The binder, a nanobody, covers a patch of a MoaD/ThiS family protein from a Deltaproteobacteria bacterium where a short helix lies beside a strand, edged by loops bearing charged side chains. Every structure and binding outcome here comes from a model, not from measurement.

Target: MKSSESLGWSEGVGRPPMGVTKEEMLQVEVRLYATLRKYGPPGGEPSLVTLPSGATVALALETLKIPEDVAKVILVNGRHASPSDTLHQGDRLVLFPPVEGG

Starting binder: QVQLVESGGGVVQAGGSLRLSCAASGSDFEKLNMAWYRQAPGNVRRLVAAIGSFRGVTNYEDSVRGRFTISRDNAENTVSLQMNSLKPEDTAIYYCNVLPTYSGKPPSYDSWGQGTQVTVSS

Here is the predicted structure of the unmutated complex.
């Protein structure tokens, strides 16, 4: 049986989010490193990205406006991932540029 | 502030088709991720389909995948929802709005339009 902690959000009394239910949206923690930090918050802190259920890494990249041709390593929960991989509630998405000349 | 006006709803028999349209006012429409939502009587408003602003990546609720197609026209500041193979379960008021997919402080898009009624009779 899943605990209420696995649903993690929209538990506020009397104030629903913009038509969102827990079953239809998910949150992903995104960490951007080095030159990719320009696609994230100005302070460079990790951020929570809200996505619809069934979202792929590609939709997350779309939301962050990261171009497809920018070289990047994609990790989901510490494992290599591709743009076609599906994201789940609470996933950690990490992006950094590859070491190309070295 | 973005103003949103939905249109194109109506009454249709099961198996039929409708095309919904959403007109948005504002100079930054092309930078917003957009979505269609629906609300059946007695239920909460739920996400149906979404479309990104950058490359147009789409996402669909499972129950409509393969039947509905979301699209956008940045020149006309519109988002459309082509609905095919309609079922009575698709009966709802349909709304468009911004999809809150981003990090940091959300934009102030806390108002909804009146929506457009879709009624599918069996």
């Amino acid at each position: 049986m899943k605990s209420s902690e696995s649903l993690g959000w929209s538990e506020g009394v009397g104030r629903p989010p913009m038509g969102v239910t827990k079953e239809e949206m998910l949150q992903v923690e995104v960490r951007l490193y080095a030159t990719l930090r320009k696609y994230g918050p100005p302070g460079g802190e990790p951020s929570l990205v809200t996505l619809p259920s069934g979202a792929t890494v590609a939709l997350a990249l779309e939301t962050l406006k990261i171009p497809e041709d920018v070289a990047k390593v994609i990790l989901v929960n510490g494992r290599h991932a591709s743009p076609s991989d599906t994201l789940h509630q609470g996933d950690r998405l990490v992006l950094f540029p590859p070491v190309e000349g070295g | 502030q973005v103003q949103l006006v939905e249109s194109g709803g109506g009454v249709v028999q099961a198996g039929g088709s409708l095309r919904l349209s959403c007109a948005a006012s504002g100079s930054d429409f092309e930078k917003l991720n957009m979505a269609w939502y629906r609300q059946a009587p007695g239920n909460v408003r739920r996400l149906v389909a979404a479309i990104g602003s950058f490359r147009g990546v789409t996402n669909y609720e499972d129950s409509v995948r393969g039947r509905f197609t979301i699209s956008r026209d940045n020149a006309e500041n519109t988002v459309s929802l082509q609905m095919n193979s309609l079922k009575p379960e698709d009966t709802a008021i349909y709304y468009c709005n911004v999809l809150p997919t981003y990090s940091g402080k959300p934009p102030s898009y806390d108002s909804w339009g009146q929506g457009t009624q879709v009624t599918v009779s069996s």

Residues are numbered sequentially along each chain, not by an antibody scheme.

## Round 1: CDR2

If we introduce F54→P into the starting binder, our first running best, we see looser predicted binding. The binder's F54 rests against target E62, K65, I66 and P67 at the helix's end and makes a backbone hydrogen bond to E62. Proline lacks the aromatic surface and constrains the backbone, either of which may explain why the variant cannot be placed reliably.

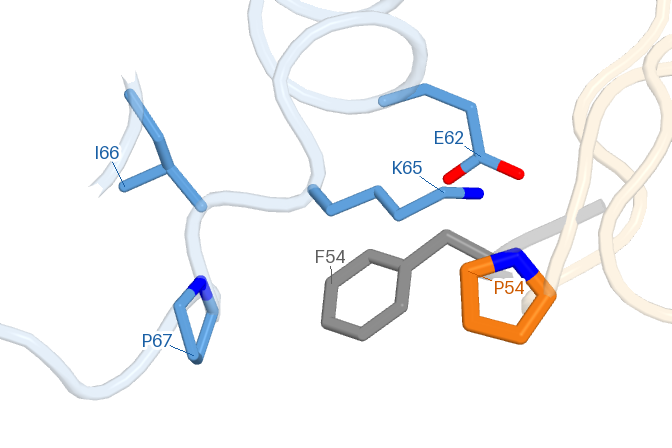
F54→P laid onto the earlier pose, with the old side chain gray, the new one orange, and target E62, K65, I66 and P67 blue. Dashes in these pictures mark polar contacts in a single prediction; a bond that most other predictions lack is treated as absent in the text.

## Round 2: CDR2 and CDR3

With R55→K, V57→S, Y102→E and S103→L introduced, predicted affinity falls. In the running best, R55 forms a salt bridge with target E68 and V57 lies against target L59 and E62, while Y102 and S103 only graze the strand. The variant's placement is uncertain. Lost nonpolar surface at 57 or 102 could matter, but no mutation can be singled out.

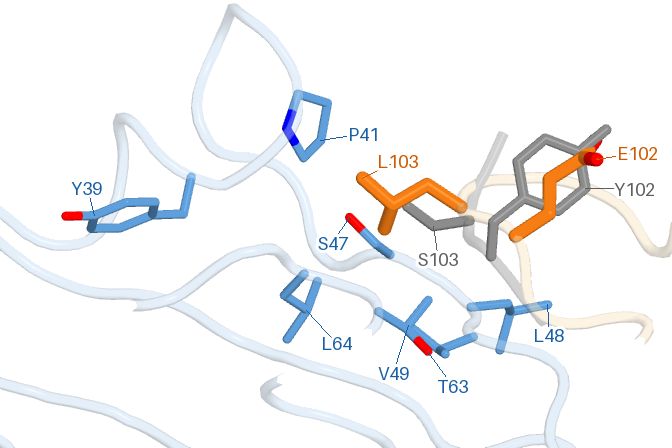
Y102→E and S103→L near target S47, L48, V49, T63 and L64.

## Round 3: CDR3

The modelled interaction between the target and the P107→G variant benefits, making it the running best. Neither residue holds a contact, so glycine's flexibility probably acts indirectly. The binder shifts: its V44 meets target T21, its W112 meets P17, and its V57 gains a backbone hydrogen bond to E62.

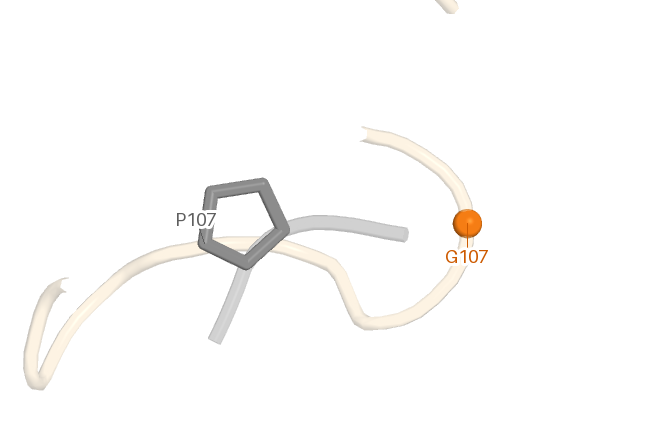
P107→G, with the old binder laid onto the new pose and no target residue close enough to draw.

## Round 4: CDR2 and CDR3

The V57→R, Y102→I form is predicted to grip the target less tightly. The binder's V57 fits against A58, L59 and E62 of the target helix, and its Y102 against target W9, V49, T63 and L64. Arginine may crowd the helix, or isoleucine may cover less than the ring; with no dependable pose, the cause stays open.

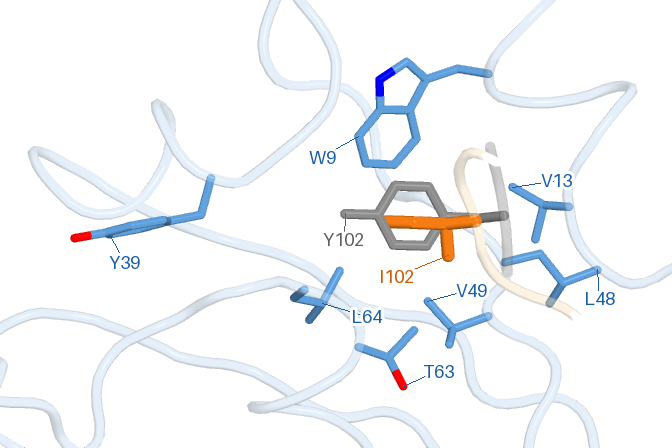
Y102→I among target W9, V49, T63 and L64.

## Round 5: CDR3

Next to the running best, the L99→D variant is expected to bind worse. The binder's L99 touches the nonpolar ring of target P52. Burying a charge there would probably cost aspartate its hydration for little return, and the model finds no convincing arrangement.

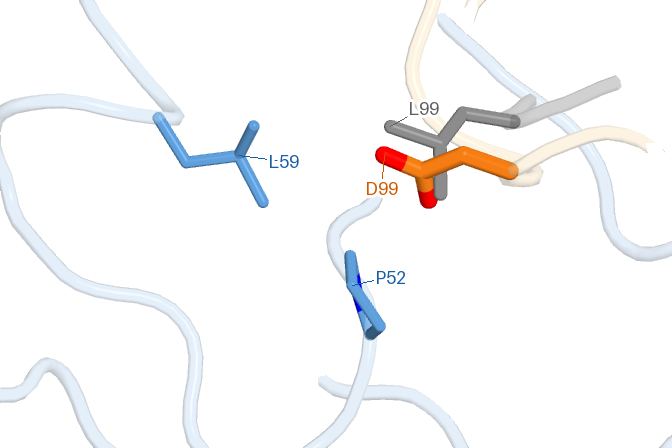
L99→D beside target P52 and L59.

## Round 6: CDR2

If we introduce F54→L and N59→F, we see far looser predicted binding. The binder's F54 covers the helix's end, while its N59 lies against target A55 and L59 and hydrogen-bonds to the T56 backbone. A phenylalanine side chain cannot make that bond, but the variant is not reliably positioned and either mutation could be responsible.

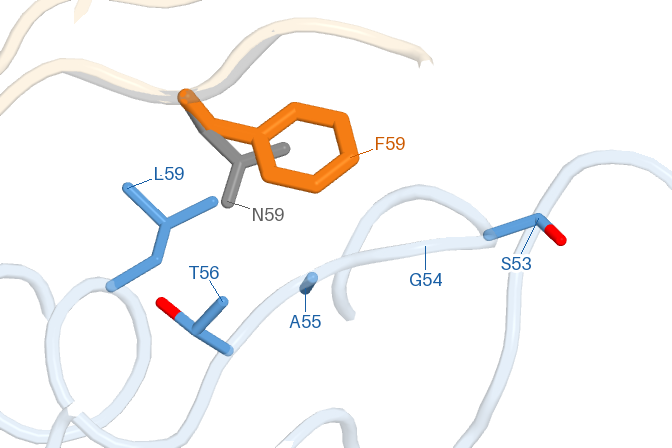
N59→F laid onto the earlier pose, near target G54, A55, T56 and L59.

## Round 7: CDR3

With L99→F and Y102→I introduced, predicted affinity rises sharply, and both are carried forward. Where L99 reaches only target P52, F99 spans L51, P52 and L59, bridging strand and helix. I102 gives up the tyrosine's packing and merely brushes target L48 and V49. The pose shifts, and framework R45 gains a salt bridge with target E24 as R46 loses its packing there. A larger ring on a hydrophobic patch is a plausible explanation, although F99 is not tested alone.

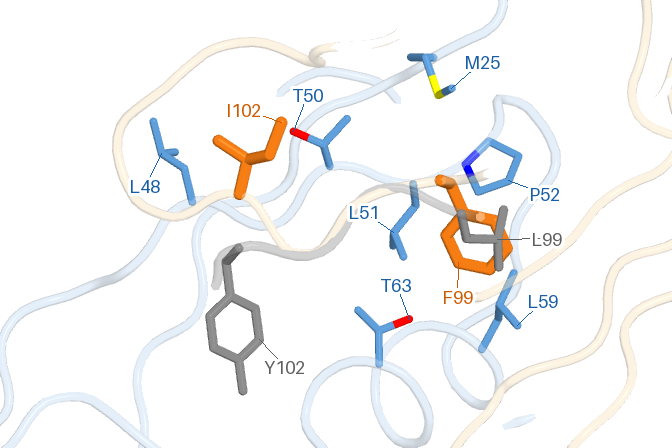
L99→F and Y102→I with target L48, L51, P52 and L59.

## Round 8: CDR3

The modelled interaction with the I102→F, S103→P, G104→A, Y109→G variant benefits, and all four mutations join the running best. F102 settles against target S47, V49, T63 and L64 and makes a backbone hydrogen bond to K65. Binder positions 103 and 104 hold no contact before or after, while G109 loses the tyrosine's contact with target M25. The new ring between strand and helix may outweigh that loss, though altered loop shape could also contribute.

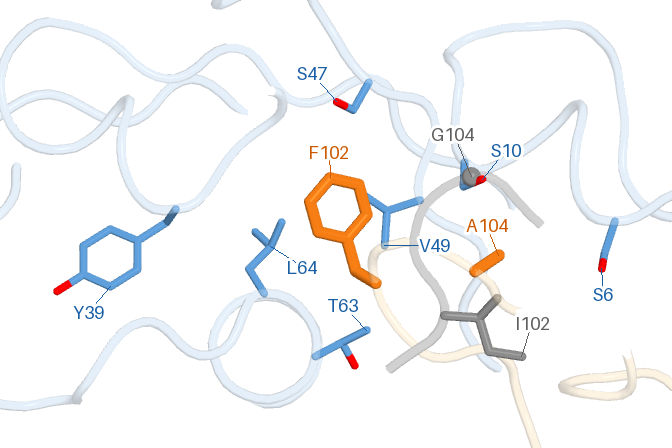
I102→F and G104→A with target S47, V49, T63 and L64.

## Round 9: CDR2 and CDR3

The G52→S, S53→F, A104→L, P106→G form is predicted to grip far less tightly. Binder positions 52 and 53 previously skim the helix; now S52 hydrogen-bonds to target E62 and F53 meets K65. However, the binder's F54 and G56 lose their backbone bonds to E62, suggesting that the added bulk disturbs the loop's fit around this glutamate. Positions 104 and 106 remain without lasting contacts.

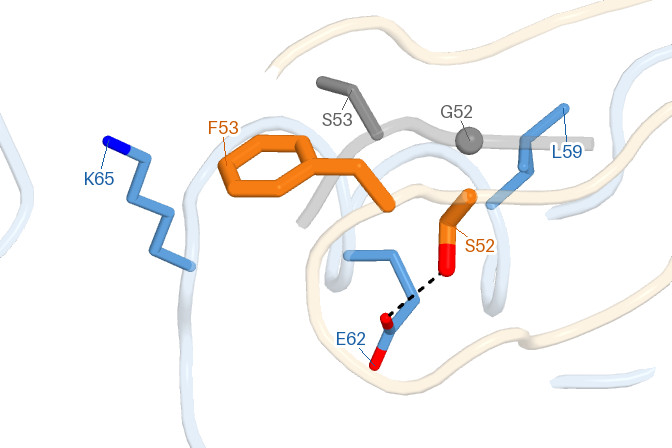
G52→S and S53→F beside target L59, E62 and K65.

## Round 10: CDR3

Next to the running best, the P100→V, A104→H variant is expected to bind worse. The binder's P100 sits against target T50, which V100 and H104 only graze. Its F99 also loses target M25 and its F102 loses T63, so proline's rigidity may help position the neighbouring rings.

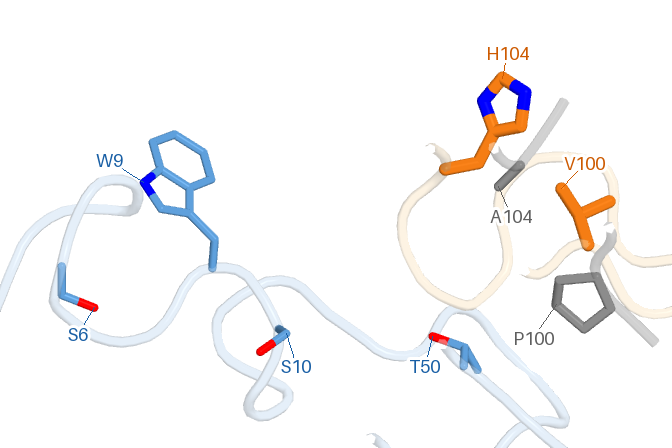
P100→V and A104→H near target S6, W9, S10 and T50.

## Round 11: CDR1 and CDR2

If we introduce N33→D and G56→E, we see far looser predicted binding. The binder's N33 lies at the edge of target T63, and its G56 makes a backbone hydrogen bond to E62. New negative charges near that glutamate plausibly repel it, although there is no trustworthy pose to confirm this.

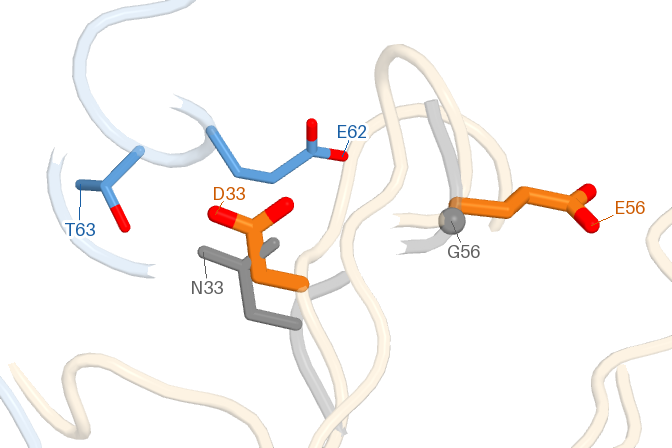
N33→D and G56→E near target E62 and T63.

## Round 12: CDR2 and CDR3

With A50→V, F54→L, F99→Y and P103→T introduced, predicted affinity falls steeply. In a shifted pose, V50 scarcely reaches target L59, on which A50 rests. L54 keeps the backbone bond to target E62 but no longer packs against E62 or P67. Y99 leaves target M25, P52 and L59 to touch G14 and hydrogen-bond to the T50 backbone, perhaps because its hydroxyl suits the nonpolar patch poorly. Position 103 stays out of contact, and the individual effects cannot be separated.

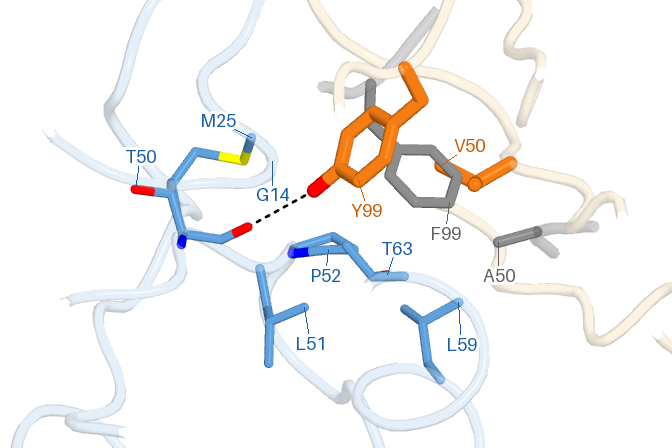
F99→Y and A50→V with target G14, M25, T50, P52 and L59.

## Round 13: CDR2 and CDR3

The modelled interaction with the N59→Y, S108→G variant suffers greatly. In the running best, N59 hydrogen-bonds to target G54 and T56 and nestles against A55 and L59. Y59 keeps the G54 bond but only leans on T56, and the binder shifts. The ring may be too large for this turn, though G108, which like serine makes no stable contact, could act indirectly.

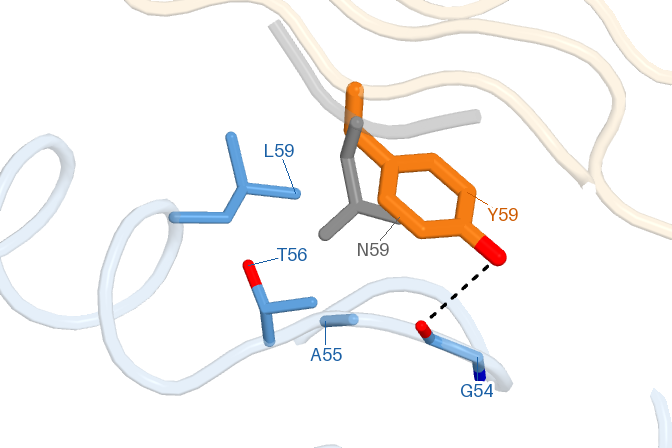
N59→Y beside target G54, A55, T56 and L59.

## Round 14: CDR3

The K105→P, D110→N form is predicted to grip about as tightly, so the running best stands. Position 105 engages nothing with either residue. N110 gains a contact with target M25 that aspartate lacks, without evident benefit.

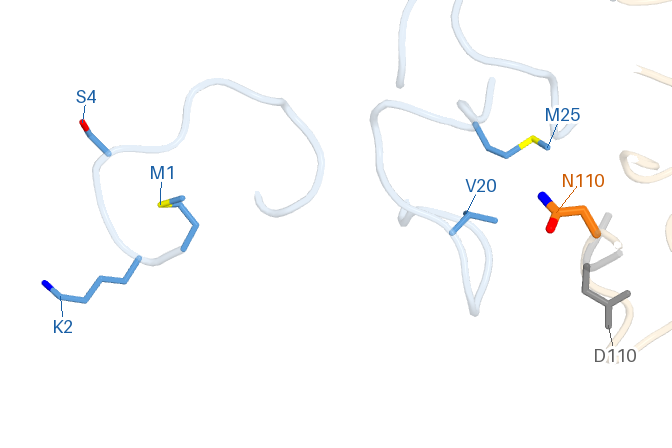
D110→N near target V20 and M25.

## Round 15: CDR2 and CDR3

Next to the running best, the G52→S, F54→H, P100→G, A104→L variant is expected to bind far worse. A more polar ring replaces the one against target E62, K65 and P67, and the proline against T50 is gone. G52 and A104 have little or no contact to lose. Both loops may be unsettled, but the complex is too uncertain to tell.

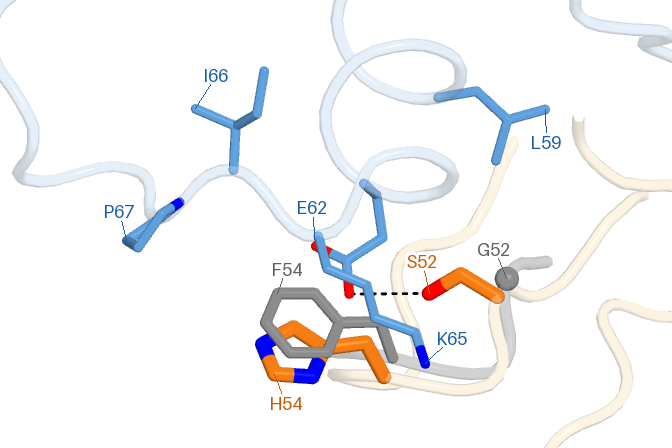
F54→H and G52→S with target L59, E62, K65, I66 and P67.

## Round 16: CDR2

If we introduce N59→H, we see looser predicted binding. H59 retains the bond to the target's G54 backbone and the contact with A55, but loses the T56 bonds and L59 packing. New contacts by the binder's P100 and W112 do not compensate. This lone mutation suggests that asparagine's compact amide matches the turn better than a ring, even a polar one.

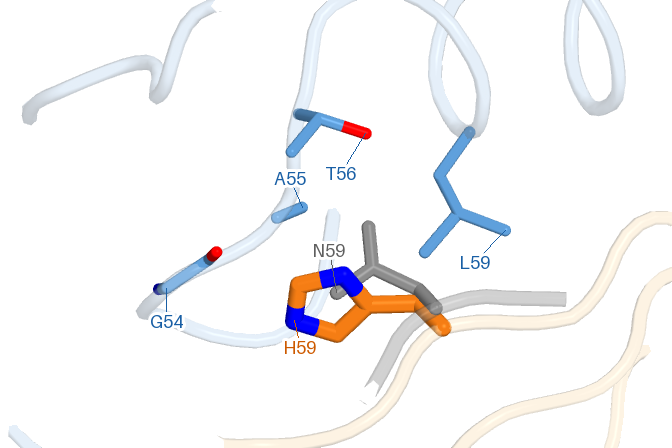
N59→H beside target G54, A55, T56 and L59.

## What the predictions favor

The overall best is the round 8 design, predicted to bind far better than the start. It carries L99→F, Y102→F, S103→P, G104→A, P107→G and Y109→G.

Final binder: QVQLVESGGGVVQAGGSLRLSCAASGSDFEKLNMAWYRQAPGNVRRLVAAIGSFRGVTNYEDSVRGRFTISRDNAENTVSLQMNSLKPEDTAIYYCNVFPTFPAKPGSGDSWGQGTQVTVSS

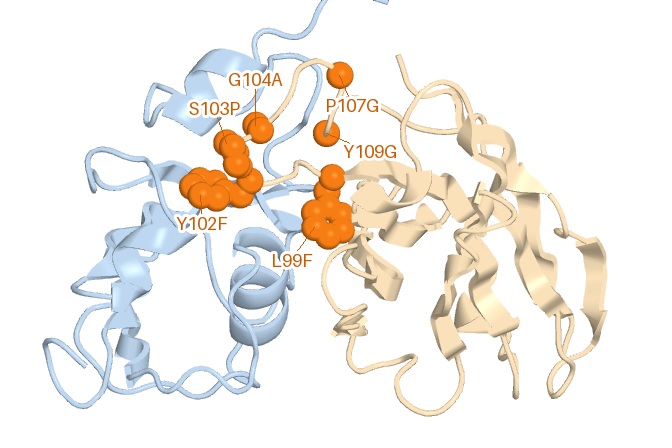
The final complex, with the target pale blue, the binder pale orange and side chains that differ from the start as orange spheres.

The predictions favor phenylalanines at binder positions 99 and 102, covering nonpolar surface between the target's strand and helix, with P100 between them and a flexible G107 further along. In CDR2 they favor an aromatic F54, small residues at 50, 52 and 56, and a compact V57, with the backbone from 54 to 57 hydrogen-bonding to target E62. N59 suits the target's turn at G54 to T56, while framework Y37 and R45 hold target E24.

They disfavor proline at binder position 54, aspartate at 99 and rings at 59. With less certainty, because these mutations come in groups, they also disfavor tyrosine at 99 and added bulk or negative charge around target E62.